User: The target is a bacterial YdhG-like domain-containing protein: MKRRTTGTRRKATSAKANKPKTHDDYLAAVAEDKRAALQKLRQAIKSAAPKAEECVSYQVPTFRLNGRFLVAYGAATNHCAFYPGSTVKALKDELKGYDTGNGTIRFPASKPLPTGLVRKLVRLRIEETG
The starting nanobody is: QVQLVESGGGSAQPGGSLRLSCAVSGSFDLVLVMGWFRQAPGKQRELVARILIFDGSTNYADSVKGRFTISRDNGWNTVYLQSNSLKPEDSAVYYCNVIAESSSPSGGQDYWGQGTQVTVSS

The predicted pose of the binder on its target:
């Protein structure tokens, strides 16, 4: 066989039949620049919530703490996203200048979110979900 | 609580258009899926269109492909259904549906609007 032997990562609309089961599976299907930025984000989340469990919910890599949704992240076609929930509103002043929505912070792969900001959002999330 | 408010329903002639909107408000952790379902009298509720936050991908019922378009705003606060080339068989109550993460250990939950009537004259 000689065909194409190995999948290098491809830029992805990885929506189809293969549902990722782990954060590693999800990130393996993401374009390299976004993967690097999201791994940084993932590690910042883990550092602030070391007891949180990783899972994949509706194809979204998610962190749960004590069985409850904590935060999530993901890749879109043209950006990365962090989903810290209602803490976006709580920290609106510190998030001025960021592309924010309802519970969402969007950022380009070339400008990962600062680790300190991510940790602060996650810690506030822990207080909210108690 | 996630709250859903539909608007934009009403009457249309065959071949006409309507734009449905659903405003999503209240406390929620993360919206995962937004969609539209419909139910005609004596029939089961059926999927019309949905859009996933994961990658923005969409799915349509075969009966509406090429005529209906689902979209949403950047903040995922509003989902739209642009309904073109309407036919009498499109007459139904249209329901907004959202799947969102919550603090519940059971994971994501379905939320439903109260529905908006679409009537296409025959």
């Amino acid at each position: 066989m000689k065909r194409r032997t190995t999948g290098t990562r491809r830029k992805a609309t990885s929506a189809k039949a293969n549902k990722p089961k782990t954060h590693d599976d999800y990130l393996a299907a993401v374009a390299e620049d976004k993967r690097a930025a999201l791994q940084k984000l993932r590690q910042a989340i883990k550092s602030a919530a070391p007891k949180a469990e990783e899972c994949v919910s509706y194809q979204v890599p998610t962190f749960r703490l004590n069985g409850r949704f904590l935060v999530a992240y993901g890749a879109a076609t043209n950006h990365c996203a962090f989903y810290p929930g209602s803490t976006v509103k709580a920290l609106k002043d510190e998030l001025k200048g960021y592309d924010t929505g309802n519970g969402t912070i969007r950022f380009p792969a070339s400008k990962p979110l600062p680790t300190g900001l991510v940790r602060k959002l996650v810690r506030l999330r822990i207080e909210e979900t108690g | 609580q996630v709250q859903l408010v539909e608007s934009g329903g009403g009457s249309a002639q065959p071949g006409g258009s309507l734009r449905l909107s659903c405003a999503v408000s209240g406390s929620f952790d993360l919206v995962l899926v937004m969609g539209w379902f419909r139910q005609a009298p004596g029939k089961q509720r059926e999927l019309v269109a949905r859009i996933l936050i994961f990658d923005g991908s969409t799915n349509y019922a075969d009966s509406v492909k090429g005529r209906f378009t689902i979209s949403r705003d950047n903040g995922w606060n509003t989902v739209y259904l642009q309904s073109n080339s309407l036919k009498p068989e499109d007459s139904a109550v249209y329901y907004c549906n959202v799947i969102a993460e919550s603090s519940s250990p059971s994971g994501g939950q379905d939320y439903w609007g109260q529905g908006t009537q679409v009537t296409v004259s025959s």
Where do they meet?

Advisor: Mostly on the target's strands and adjoining loops. In CDR1, binder L30 rests against target F69 and Y83, L32 against Y58 and V60, and D29 forms a salt bridge with R125. CDR2 reaches target Y26, Q59 and Y83, while E101 in CDR3 pairs with target R64. Numbering is sequential along each chain.

All structures and binding changes here are computed by a model that scores the interface, not measured. Each variant is compared with the parent sequence, the best design so far.

User: What do F28->Q, L30->V and I53->T do together?

Advisor: They are predicted to diminish binding sharply. Binder F28 lies against target N102, and L30 and I53 both meet Y83. With these smaller or more polar replacements, no reliable pose emerges. Lost hydrophobic packing is plausible, though no edit is isolated.

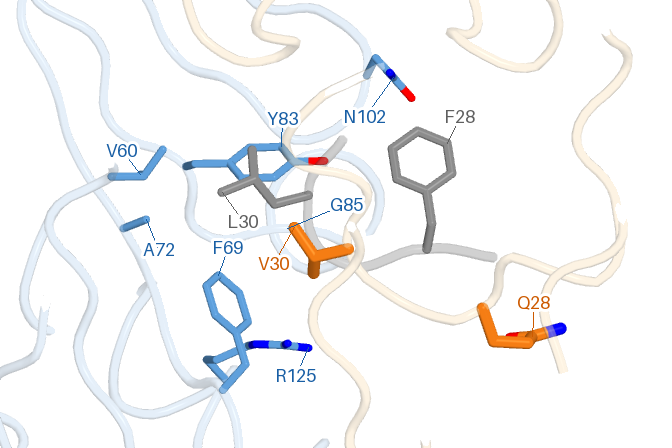
L30->V and F28->Q near target F69, Y83 and N102, with old side chains gray, new ones orange and target residues blue. In every panel, a dashed line is a polar contact in that particular model; the text counts only contacts that most of the models share.

User: And L32->S, in CDR1?

Advisor: That variant is inferior by the score. Serine keeps target Y58 but loses V60, probably being too short and polar to bridge them. Binder S103 gains contact with target T129 without making up the difference.

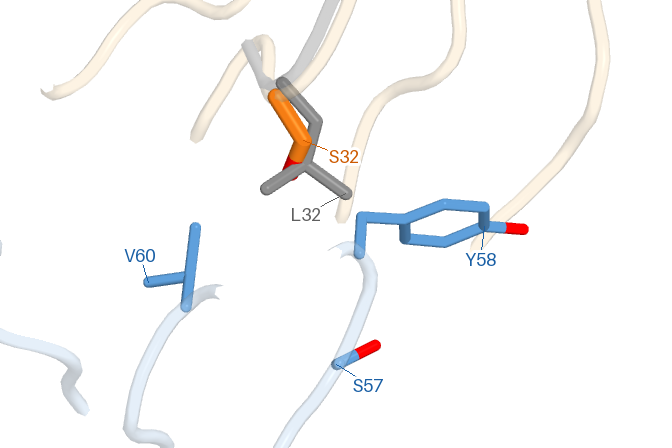
L32->S beside target Y58 and V60.

User: What about L52->V and F54->N, in CDR2?

Advisor: Predicted binding is essentially unchanged. Valine gives up a faint contact with target Q59. Asparagine still meets Q59 and hydrogen-bonds to target Y26 where phenylalanine packed, so the ring seems dispensable.

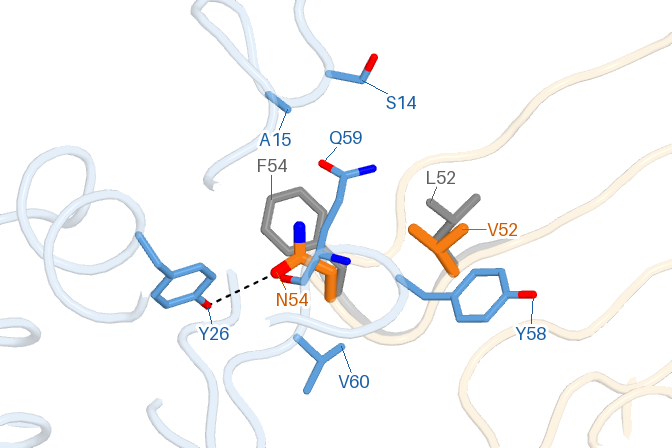
F54->N and L52->V near target Y26 and Q59.

User: How do V33->L, L52->R and D55->K fare?

Advisor: They tie with the parent sequence by the score. The pose shifts, L33 reaches target Y58, R52 lies more fully against Q59, and K55 grazes A75, yet these additions bring no net gain.

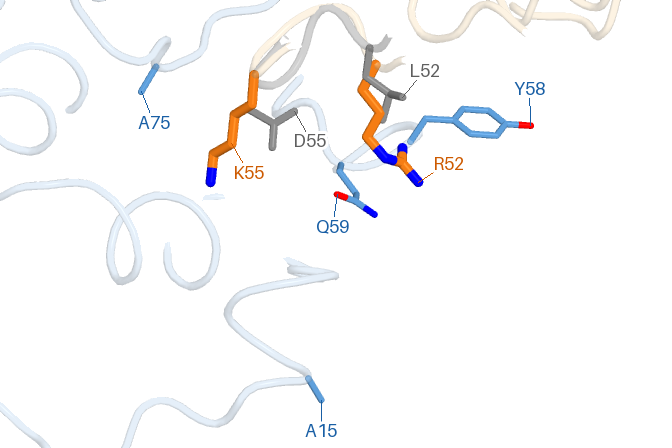
L52->R and D55->K near target Q59 and A75.

User: What happens with L32->P?

Advisor: Proline is predicted to diminish binding. Leucine's hold on target Y58 and V60 gives way to an uncertain pose. Proline has less reach and may also distort CDR1.

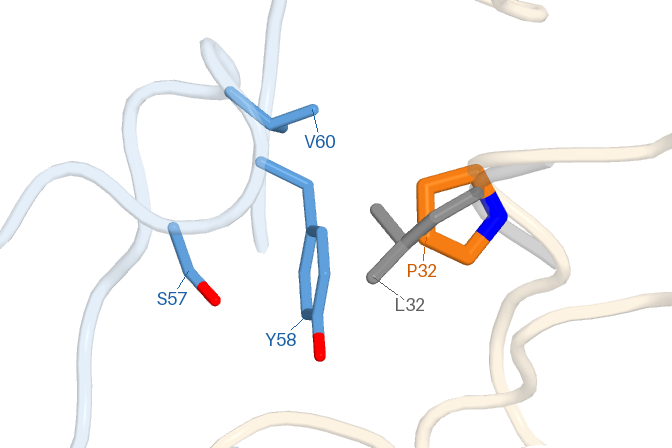
L32->P with target Y58 and V60.

User: And L32->A?

Advisor: Alanine is inferior by the score. Like serine, it retains target Y58 and loses V60, suggesting that being nonpolar is insufficient without length.

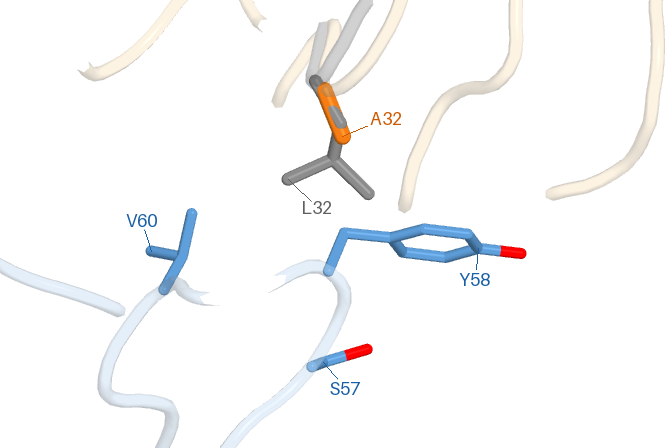
L32->A next to target Y58 and V60.

User: What about F54->Y with the CDR3 edits E101->W and P105->L?

Advisor: This variant is far inferior by the score. The model cannot place it confidently. Tryptophan cannot reproduce E101's salt bridge to target R64 and is a poor substitute for its hydrogen bond to target S57. That is a likely cause, but the other edits may contribute.

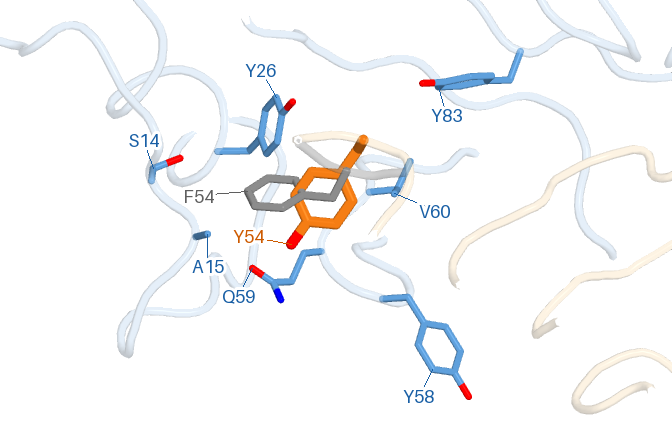
F54->Y near target Y26 and Q59, with the variant laid onto the earlier pose.

User: What does L30->F do?

Advisor: It is predicted to diminish binding greatly. Leucine fits against target F69 and Y83, whereas phenylalanine yields no dependable pose. Its broad, rigid ring probably crowds that space.

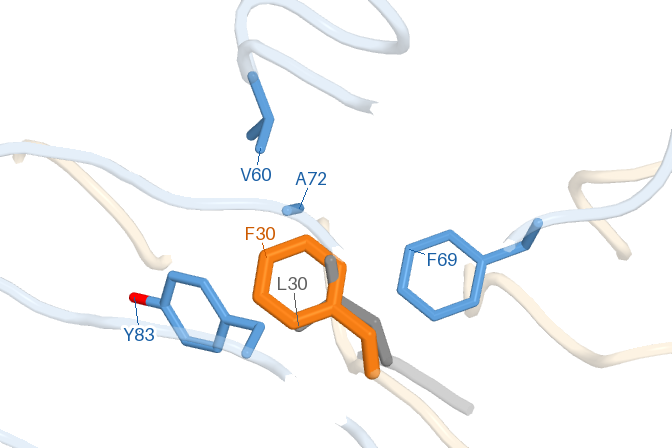
L30->F near target F69 and Y83.

User: And S102->Y, in CDR3?

Advisor: By the score, it is inferior. Serine only brushes target F69, and with tyrosine the pose becomes uncertain. So light a contact does not explain the loss.

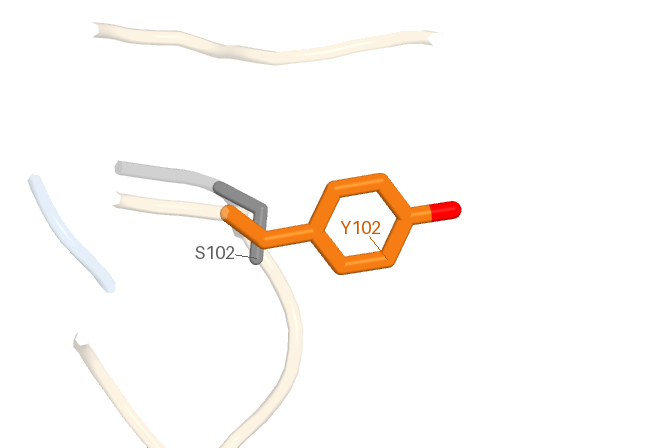
S102->Y, with no target residue close enough to be drawn.

User: How about G107->F in the same loop?

Advisor: The edit is predicted to diminish binding. Phenylalanine lies against target R64, which glycine only skims, and the pose shifts. The ring may disturb the loop more than its added contact is worth.

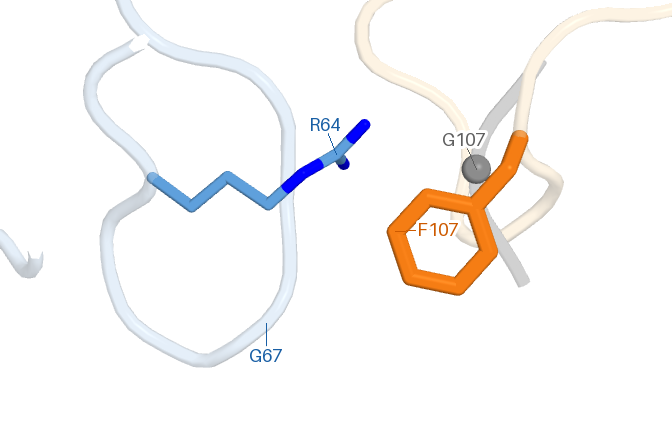
G107->F near target R64 and G67.

User: What do L52->R, P105->R and G108->A give?

Advisor: They are predicted to boost binding, and all three enter the parent sequence. In a shifted pose, R52 lies more fully against target Q59, while the previously unengaged positions 105 and 108 graze R68 and meet Y58, respectively. Binder S103 and S104 gain backbone hydrogen bonds to target R68. Removing proline may let CDR3 settle there, but no edit can take sole credit.

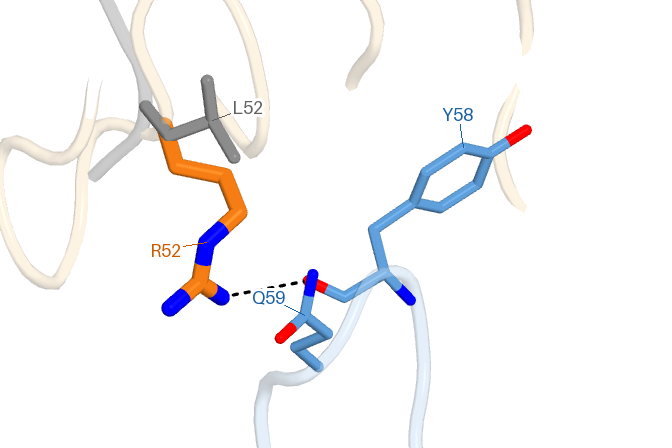
L52->R beside target Y58 and Q59.

User: What does L32->G do on this background?

Advisor: It is far inferior by the score. Glycine loses target V60 and scarcely reaches Y58. The pose moves and binder S104 loses its bond to target R68, suggesting that leucine helps position the whole nanobody.

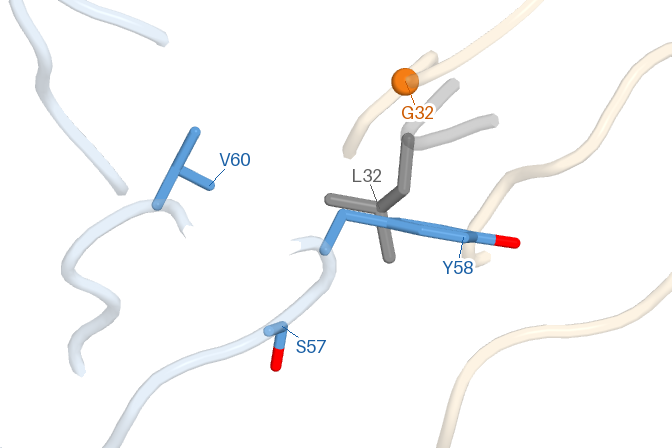
L32->G near target Y58 and V60.

User: And F54->G?

Advisor: This edit is predicted to boost binding and is carried forward. In the parent sequence, F54 now presses against target Y26, V60, Y73, G74, A75 and Y83. Glycine leaves only glancing contacts, including Y58 and Q59, as the pose shifts. Removing the ring may relieve crowding or let CDR2 bend more easily.

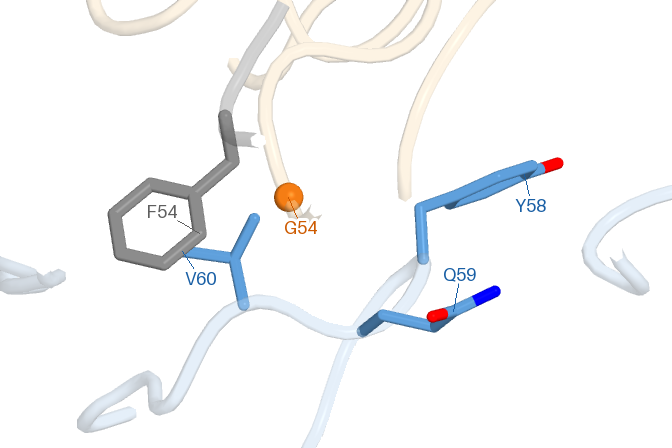
F54->G near target Y58, Q59 and V60, with the old binder laid onto the new pose.

User: What about S103->W, G107->N and D110->L, in CDR3?

Advisor: The score hardly moves, so the parent sequence stays. W103 keeps target T129 and packs against R68, but positions 103 and 104 lose their backbone bonds to R68. Binder S106 gains one to target R64, perhaps compensating. N107 remains marginal, and position 110 stays unengaged.

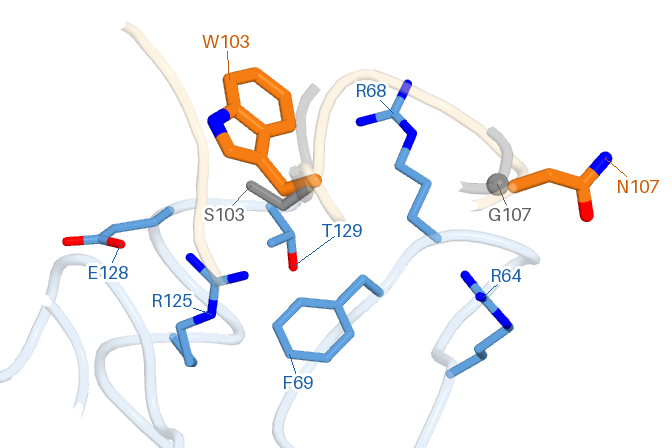
S103->W and G107->N near target R64, R68 and T129.

User: And binder S57->G with S106->G?

Advisor: Binding is predicted to stay about level. Position 57, in CDR2, has no lasting target contact either way. Position 106 still skims target G67 and brushes R64 instead of R68, so neither serine seems essential.

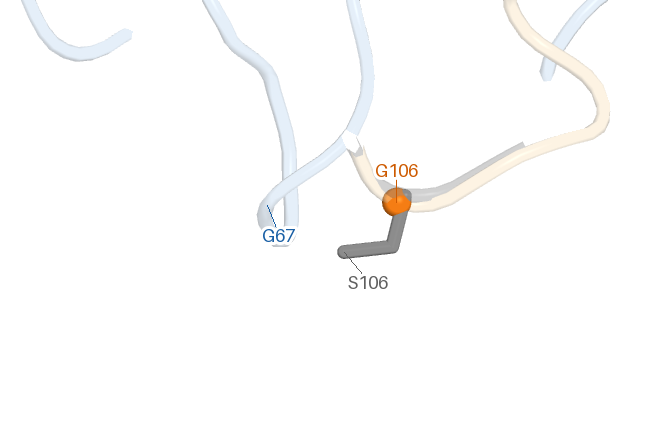
S106->G beside target G67.

User: How does L30->F fare alongside R52->I?

Advisor: The pair is predicted to diminish binding severely. The nanobody docks differently: F30 leaves target F69 and Y83 for G85, N102 and G103, while position 52 trades a light touch on Q59 for V60 and Y83. This fits the idea that the ring cannot occupy leucine's place, though I52 may contribute.

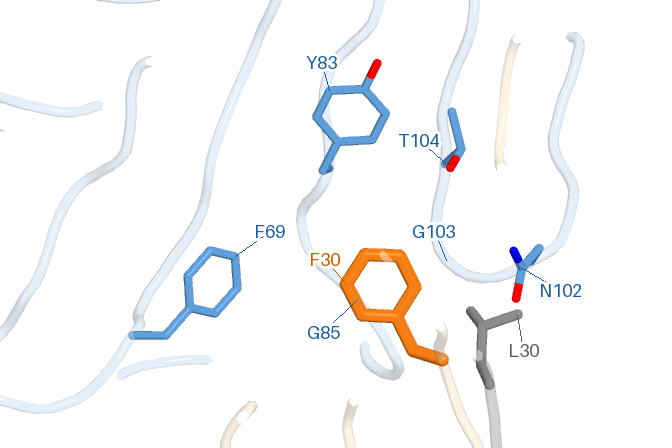
L30->F near target F69, Y83, G85 and N102, with the old binder laid onto the new pose.

User: What about D55->K with A100->L?

Advisor: This variant is superior by the score and becomes the parent sequence. Aspartate only grazes target Q59, whereas the longer lysine rests on A76, and binder R52 settles against Q59. Position 100, in CDR3, has no consistent target contact before or after, so any effect is probably indirect. Neither edit is isolated, and D55->K also appears in an earlier neutral variant.

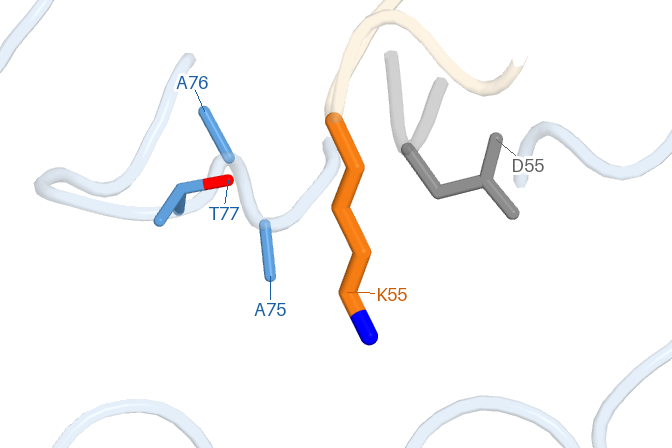
D55->K near target A75, A76 and T77, with the old binder laid onto the new pose.

User: Which design is best overall?

Advisor: The one carrying L52->R, F54->G, D55->K, A100->L, P105->R and G108->A, far superior to the start by the score and with a confidently predicted interface: QVQLVESGGGSAQPGGSLRLSCAVSGSFDLVLVMGWFRQAPGKQRELVARIRIGKGSTNYADSVKGRFTISRDNGWNTVYLQSNSLKPEDSAVYYCNVILESSSRSGAQDYWGQGTQVTVSS

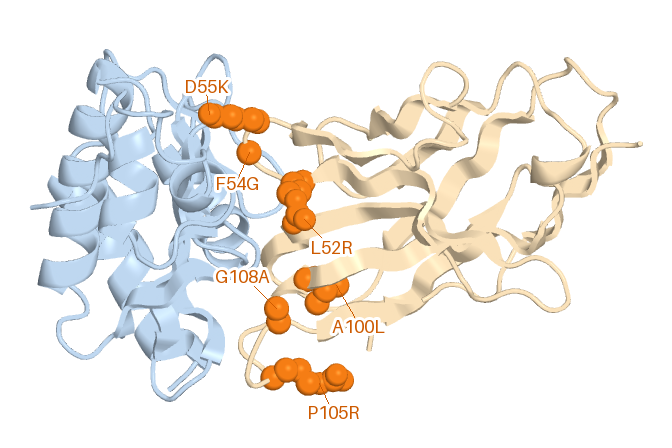
The final complex, with the target pale blue, the binder pale orange and side chains that differ from the start as orange spheres.

User: What does this target want from a binder?

Advisor: The predictions favor leucine at binder 30, against target F69 and Y83, and at 32, spanning Y58 and V60. Binder V33, I53, I99 and A108 add nonpolar packing on Y58 or Y83. Acidic D29 and E101 complement target R125 and R64, and framework N77 hydrogen-bonds to target N102, though none is tested alone.

In CDR2, they favor glycine at 54, with long side chains at 52 and 55 reaching target Q59 and A76, although those two improve the score only alongside other edits. The favored CDR3 offers backbone hydrogen bonds to target R68. Avoid shrinking binder L32 or placing aromatic rings at binder 30, 102 or 107, since extra bulk or contact does not reliably boost predicted binding.